Editing a minibinder against glyceraldehyde 3-phosphate phosphatase

The target is glyceraldehyde 3-phosphate phosphatase from Methanopyrus kandleri.

Target sequence: MIKAVLFDVDDTLYPSSKLAEEARRNAIRAMIEAGLETDLSEEELYRELQEVVKEYGSNHPRHFDLLLRRIGADPEPKLVAAAVVAYHDTKFAYLKPYPDVIPTLMQLREMGFKLGAVTSGLAVKQWEKLIRLGIHHFFHEVVISEEIGVEKPNPKIFIEAARRLGVKPEEAVYVGDRLDKDIRGANRAGMVTVRIRRGKYQDMEPRNDDDVPDFEIDRPRELLDVVRELAKD

The site considered here is a largely helical surface, with adjoining loops and a little strand, where hydrophobic and charged side chains lie together. The binder is an 81-residue minibinder.

Starting sequence: MSLEERLFEFLLEVLEELLEEIKEAGAEEAEDIAERIQDVYKMFKEAEGPEERDEAGERMIAINAEAVRIRNRKKREAAAQ

Backbone model:
Amino acid sequence: MIKAVLFDVDDTLYPSSKLAEEARRNAIRAMIEAGLETDLSEEELYRELQEVVKEYGSNHPRHFDLLLRRIGADPEPKLVAAAVVAYHDTKFAYLKPYPDVIPTLMQLREMGFKLGAVTSGLAVKQWEKLIRLGIHHFFHEVVISEEIGVEKPNPKIFIEAARRLGVKPEEAVYVGDRLDKDIRGANRAGMVTVRIRRGKYQDMEPRNDDDVPDFEIDRPRELLDVVRELAKD
Amino acid sequence: MSLEERLFEFLLEVLEELLEEIKEAGAEEAEDIAERIQDVYKMFKEAEGPEERDEAGERMIAINAEAVRIRNRKKREAAAQ
């Protein structure tokens, strides 16, 4: 009998990949409006920024300085500041869950499920994200990789989430978008797995048996059908 | 109690219940699962450092995942009869 539902956050509850793209494009536009002179189009600048992110990683603090140097421009403080402001304003103004997330979380709570979130990254940043999304209070437990020293797909983070919720792993449904992180880890933990086909990894294919989800959905609301199906037994 | 100790104790309780389920279902694997639980329990108790405890924990997690698969197979077989 299912007693708990656990969620990944990025690209599962909100479009994190699309938001990052929009933020980067707005940063480029802001640099141009602040006086960046270049022969490159906005699209070409975006492609160059993507190469910077690929080369230095998405968490590097100076992407815009590196972009400017890469295209032969001086990383003038005014240009870099314009990019940073636009990037952050985009991220914080438009950080919203998919439209049906909150109704789905409310319905799952009304059905009596315990809810949890399992996230990777720095604890303060993950809590800030959940608070800005307006969903933090739906979760009975939030497990963050920094706080326990273990990351997905290690099954320990999934088992710890089940333990904190007071359920057996087999009594939990795990919902995530990455087959190689969310589904693999939750399967190894002995959970029922639901893959959501959203975001960057929506076309990903299983590479082994542990990557095969028990269910696939396209929208968060469809999770209600899954939990009702599991209850028929 | 450390993370490893908490997870080990938790999984041991879960697995003992699951072992009884697969025994009652007549699964051929039940004896092997029981022996492996005992081996890992001994490994954990006799561990002299965090590396050995972590190895015991990883093995217990693997046993749990396999036992769930066996229980689910037996449930499908029973439903087909």
């Amino acid at each position: 009998m299912i007693k708990a539902v656990l969620f990944d956050v990025d690209d599962t509850l909100y479009p994190s990949s699309k938001l990052a793209e929009e933020a980067r494009r707005n940063a480029i536009r802001a640099m141009i409006e602040a006086g960046l002179e270049t022969d490159l189009s906005e699209e070409e600048l975006y492609r160059e920024l993507q190469e910077v992110v690929k080369e230095y990683g998405s968490n590097h603090p100076r992407h815009f300085d590196l972009l400017l140097r890469r295209i032969g421009a001086d990383p003038e403080p005014k240009l870099v500041a314009a990019a940073v402001v636009a990037y952050h304003d985009t991220k914080f103004a438009y950080l919203k869950p998919y439209p049906d997330v909150i109704p789905t979380l409310m319905q799952l709570r009304e059905m009596g499920f315990k809810l949890g979130a399992v996230t990777s990254g720095l604890a303060v940043k993950q809590w800030e994200k959940l608070i800005r999304l307006g969903i933090h209070h739906f979760f009975h437990e939030v497990v963050i990789s920094e706080e326990i020293g273990v990351e997905k797909p290690n099954p320990k983070i999934f088992i710890e989430a089940a333990r904190r919720l007071g359920v057996k792993p087999e009594e939990a449904v795990y919902v995530g978008d990455r087959l190689d992180k969310d589904i693999r880890g939750a399967n190894r933990a002995g959970m029922v797995t639901v893959r959501i086909r959203r975001g960057k990894y929506q076309d990903m294919e299983p590479r082994n048996d542990d990557d095969v989800p028990d269910f696939e959905i396209d929208r968060p609301r469809e999770l209600l059908d899954v939990v009702r199906e599991l209850a028929k037994d | 109690m450390s993370l490893e100790e908490r997870l080990f104790e938790f999984l041991l309780e879960v697995l003992e219940e699951l072992l009884e389920e697969i025994k009652e279902a007549g699964a051929e694997e039940a004896e092997d699962i029981a022996e492996r639980i005992q081996d890992v329990y001994k490994m954990f108790k006799e561990a002299e450092g965090p590396e050995e405890r972590d190895e015991a924990g990883e093995r217990m997690i693997a046993i749990n995942a396999e036992a769930v698969r066996i229980r689910n197979r037996k449930k499908r077989e029973a439903a087909a009869q």

All structures and outcomes here are computed predictions, plausible but not verified by measurement. The starting design has no reliable placement on the target, and it serves as the best design so far until a mutant surpasses it.

Mutant 1. R6W/F10D puts a large aromatic and an acid into binder helix 1, where neither original residue has an assignable contact. If the pair is introduced, binding is predicted to weaken. The mutant's placement is also uncertain, so contacts offer no explanation.

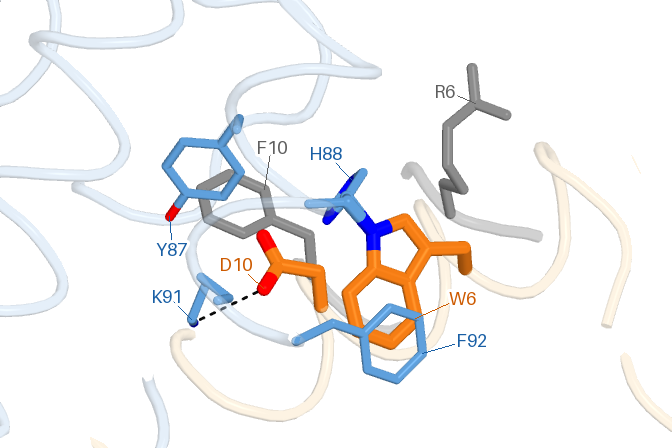
R6W/F10D near target Y87, H88, K91 and F92, with the old binder laid onto the new pose, old side chains gray, new ones orange and target residues blue. The close-ups each come from a single predicted structure, whose polar contacts are dashed; the text counts only contacts that most of the models share.

Mutant 2. E17G/I61S removes an acidic side chain from helix 1 and a hydrophobic one from helix 3, neither with a known partner. Following these edits, the modelled complex shows impaired binding. No dependable pose emerges, though glycine and serine might make the helices less stable.

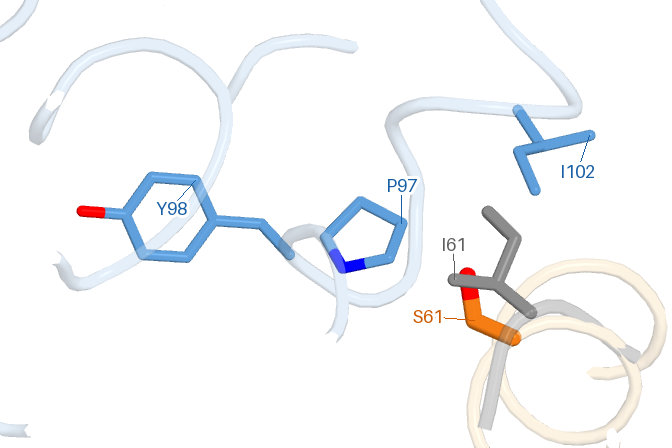
I61S near target P97, Y98 and I102, with the old binder superimposed on the new pose.

Mutant 3. E58M/I61V replaces an acid with methionine and shortens an isoleucine, both in helix 3 and without established contacts. Predicted affinity after the edits: reduced. The binder remains unplaced, and the cause is unclear.

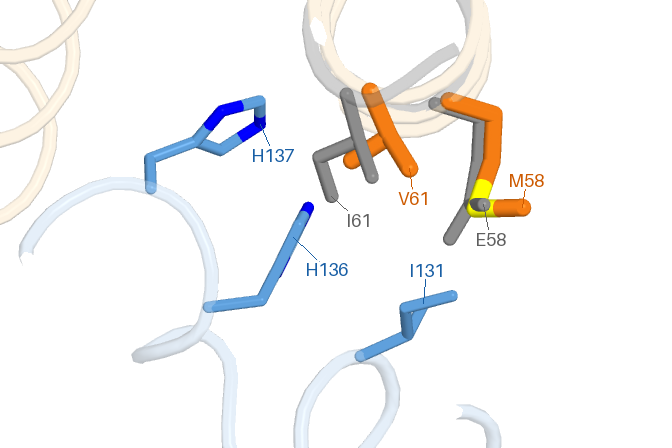
E58M/I61V near target I131, H136 and H137, with the old binder overlaid on the new pose.

Mutant 4. V14M/I61V pairs the same shortening with a longer side chain in helix 1; the old residues' partners are unknown. With these edits introduced, binding is expected to weaken. The pose stays uncertain, and although I61V recurs, it is not tested alone.

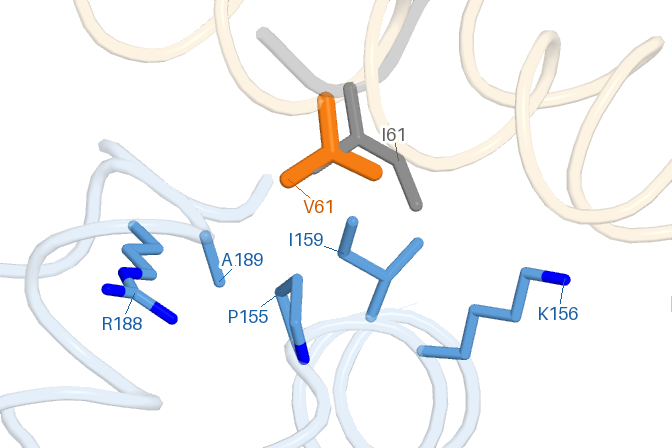
I61V with target P155, K156, I159, R188 and A189.

Mutant 5. V14R/E17K puts positive charges in place of a helix 1 valine and glutamate that have no defined contacts. Following the change, computed binding is impaired. There is no trustworthy interface from which to read a reason.

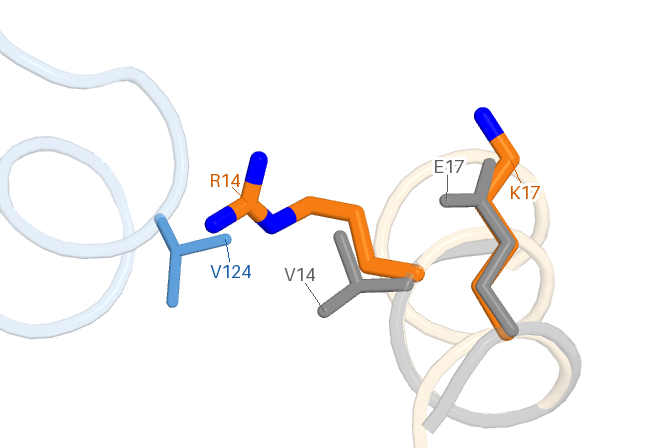
V14R/E17K near target V124, with the old binder laid onto the new pose.

Mutant 6. I61T/A65R makes helix 3 more polar at positions with no assigned partners. Expected affinity after the edits: lower. Placement is still doubtful, so the loss of hydrophobic surface is only a possible cause.

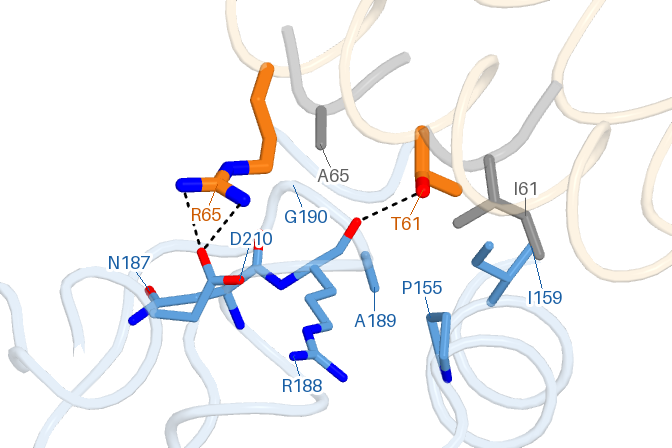
I61T/A65R with target residues including P155, I159, N187, R188 and D210.

Mutant 7. L11W enlarges a helix 1 leucine whose target neighbours are undetermined. If tryptophan is introduced here, binding is predicted to weaken. Its bulk may be hard to accommodate, but no reliable pose confirms this.

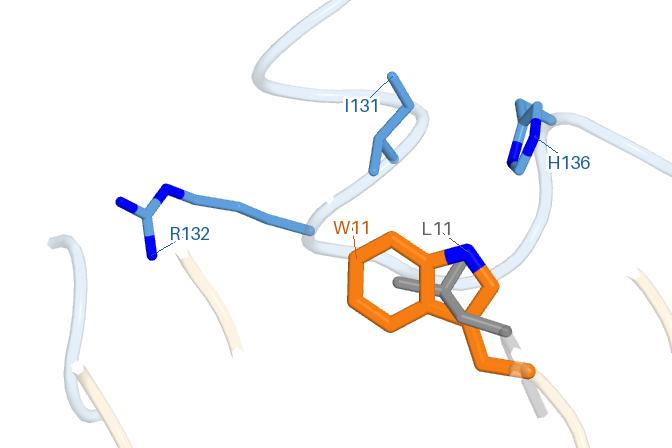
L11W near target I131, R132 and H136, with the old binder superimposed on the new pose.

Mutant 8. F10K exchanges a helix 1 aromatic ring, with no settled contact, for a flexible positive side chain. Following this edit, the modelled complex shows poorer binding. The pose is unresolved, but the result, like mutant 1, is consistent with position 10 preferring a hydrophobic ring to a charge. The starting design remains the best design so far.

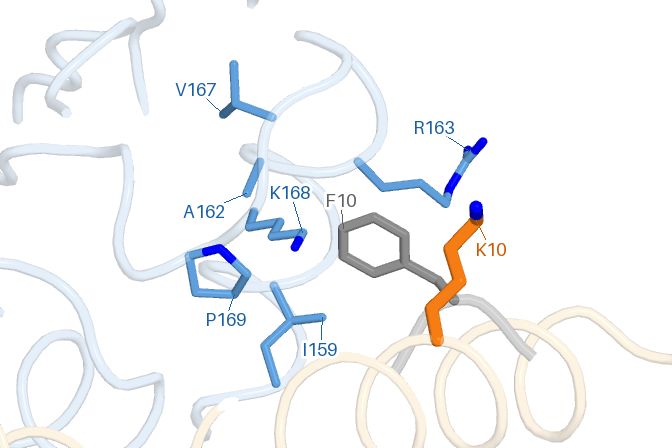
F10K with target I159, A162, R163, V167, K168 and P169.

Mutant 9. L7I/D54E moves a side-chain branch in helix 1 and lengthens an acid in helix 3; neither old residue has a defined partner. Predicted affinity after the edits: improved. The binder now takes a credible pose, with its I7 against target I159 and E160 and its E54 in a salt bridge with target K156. Glutamate's extra reach and isoleucine's shape could each help, and their contributions cannot be separated. Both edits are carried forward.

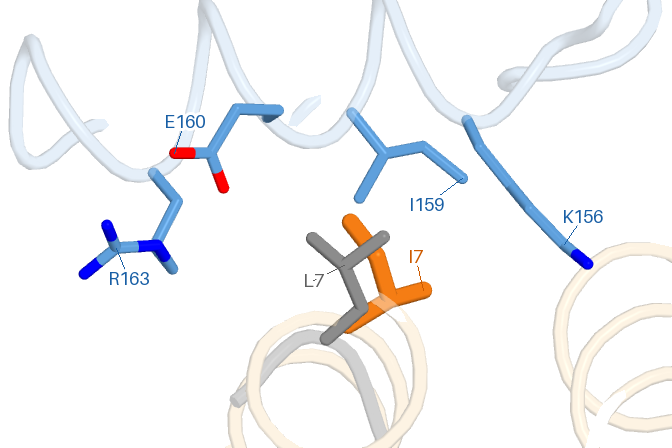
L7I with target K156, I159, E160 and R163.

Mutant 10. E17D/I61S shortens binder E17, which forms a salt bridge with target K168, and replaces binder I61, which rests on target P155, K156 and I159. If these edits are made, binding is expected to weaken greatly. The binder can no longer be placed reliably. Serine probably leaves the hydrophobic patch uncovered, and aspartate may fall short of the lysine; either could be responsible. Neither edit is kept.

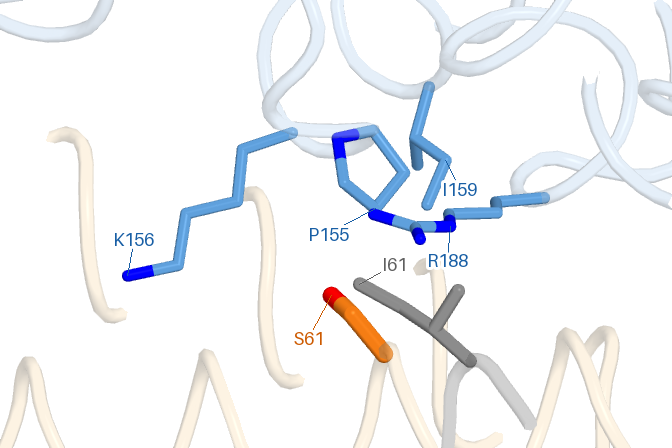
I61S with target P155, K156, I159 and R188.

Mutant 11. N72R puts a long, positive side chain in helix 3, where the asparagine makes no lasting contact with the target. Following this edit, the complex shows greatly improved predicted binding. Binder R72 donates a hydrogen bond to the backbone of target M191 and forms a salt bridge with target D214. Arginine likely spans a gap that asparagine cannot, bringing a complementary charge to these loops. The best design so far is now L7I/D54E/N72R.

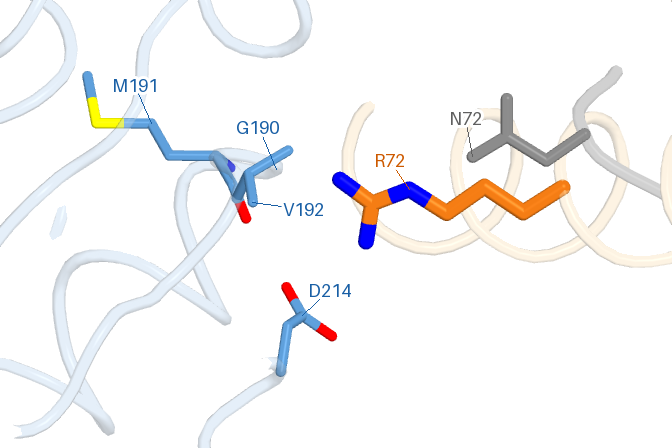
N72R with target G190, M191, V192 and D214.

Mutant 12. F10Y/R72N adds a hydroxyl to binder F10, which nestles against target I159, A162, R163 and P169, and reverts the arginine that engages target M191 and D214. Computed affinity after the edits: sharply reduced. Binder Y10 keeps the ring's contacts and adds a hydrogen bond to the target V167 backbone, but N72 finds no stable partner. Binder V14 also leaves target P169, and binder N64 loses its hydrogen bond to the target A189 backbone. Given mutant 11, the reversion probably accounts for much of the drop, leaving tyrosine's own effect unknown. The pair is dropped.

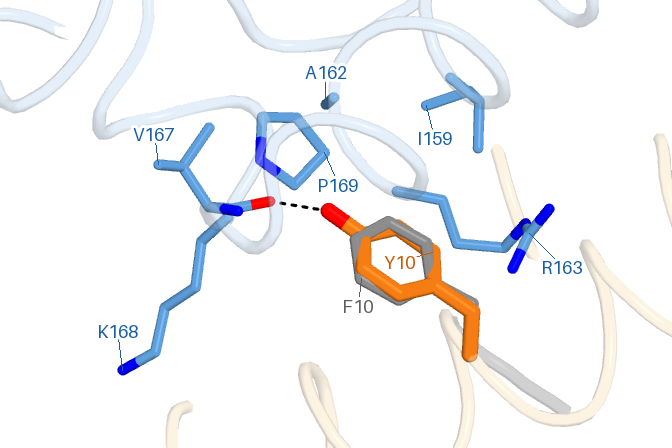
F10Y with target I159, A162, R163, V167, K168 and P169.

Mutant 13. E17Q/R72F neutralizes the binder residues that pair with target K168 and D214, the arginine also bonding to target M191. With both edits introduced, binding is predicted to be far weaker. Neither new residue holds a steady contact, and the pose shifts: binder R6, F10 and V14 lose their packing against target R163, A162 and P169, respectively. The charge pairs may have been holding the helices in register. Neither edit is retained.

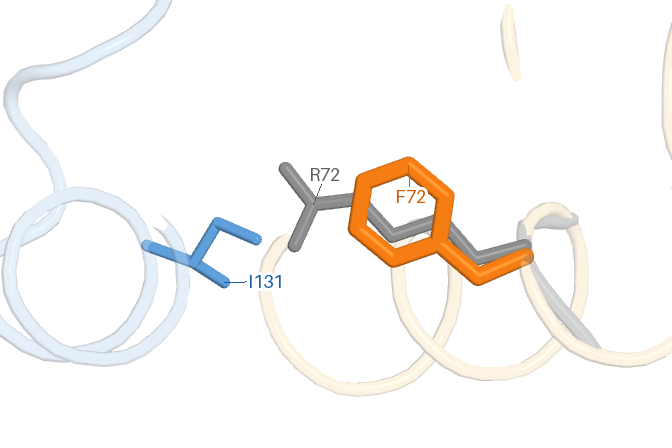
R72F near target I131, with the old binder overlaid on the new pose.

Mutant 14. R72F alone replaces the binder's link to target M191 and D214 with an aromatic ring. Following this edit, modelled binding is severely impaired. No dependable pose remains, even with binder E17 intact. Phenylalanine is large but offers neither a positive charge nor a side-chain hydrogen bond donor, which suggests that size alone is insufficient here. R72 stays.

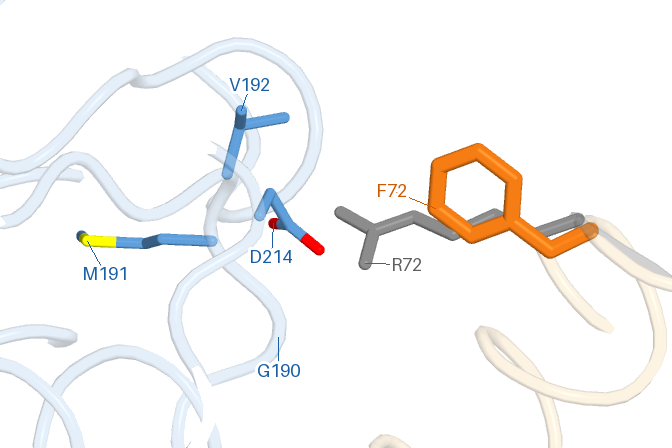
R72F with target G190, M191, V192 and D214, the mutant laid onto the earlier design's pose.

Mutant 15. E13K/R72N reverses the charge of binder E13, a helix 1 residue with no persistent target contact, and again removes the arginine that meets target M191 and D214. Expected affinity after the edits: much lower. Placement becomes uncertain. Losing arginine is the likeliest cause, in line with the other changes at position 72, and E13K cannot be judged separately. Both edits are set aside.

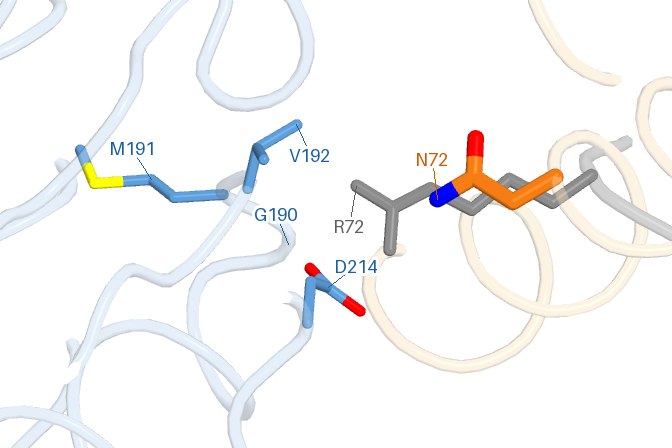
R72N with target G190, M191, V192 and D214.

Mutant 16. R6E/E21R reverses two charges in helix 1. Binder R6 forms a salt bridge with target E160 but also lies against the like-charged target R163, while binder E21 sits near the like-charged target E170. If these edits are introduced, binding is predicted to improve. Binder E6 stays against R163 and now forms a salt bridge with it, whereas R21 has no steady partner. Elsewhere, binder I7 trades target E160 for K156, binder V68 gains target G190, and binder L3 leaves target V150. Relief of repulsion at either position plausibly helps, but neither edit is isolated. Both are kept.

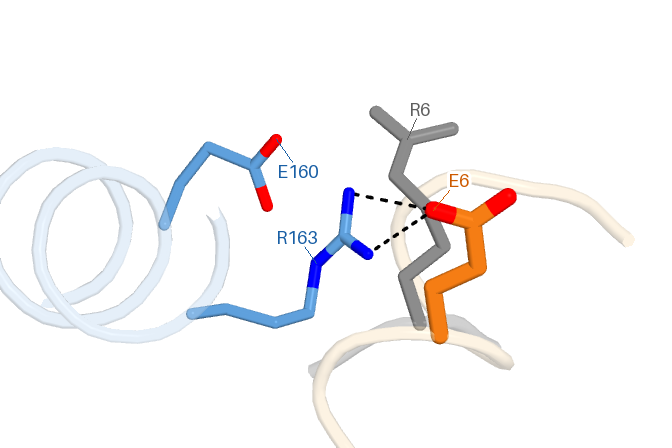
R6E with target E160 and R163.

The overall best design is R6E/L7I/E21R/D54E/N72R. It is predicted to bind far better than the start, with a confidently modelled interface.

Final sequence: MSLEEEIFEFLLEVLEELLERIKEAGAEEAEDIAERIQDVYKMFKEAEGPEEREEAGERMIAINAEAVRIRRRKKREAAAQ

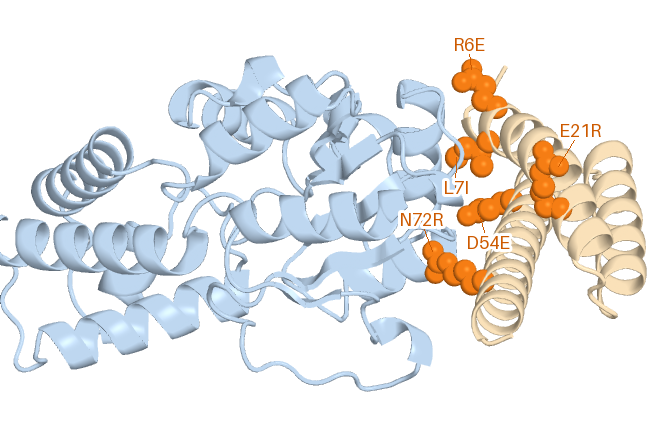
The whole final complex, with the target pale blue, the binder pale orange and side chains that differ from the start as orange spheres.

For this target, the predictions favor a hydrophobic centre built from binder helices 1 and 3. Binder F10 covers target I159, A162, R163 and P169, and binder I61 covers target P155, K156 and I159, supported by binder L3, I7, L11, V14 and V68. Lysine at 10 and tryptophan at 11 each lower the starting design's predicted binding. Smaller or more polar residues at 61 also look unfavorable, although they always come with another edit.

Around that centre, the predictions favor long side chains of complementary charge. The clearest case is binder R72, which reaches target D214 and the M191 backbone; asparagine and phenylalanine are best avoided there. Binder glutamates meet the target's basic residues: E4 and E54 with K156, E6 with R163, and E17 with K168. Binder R71 pairs with target E170, and binder N64 hydrogen-bonds to the target A189 backbone. On the weaker evidence of paired edits, the predictions also favor keeping glutamate at 17 and avoiding like charges beside target R163 and E170.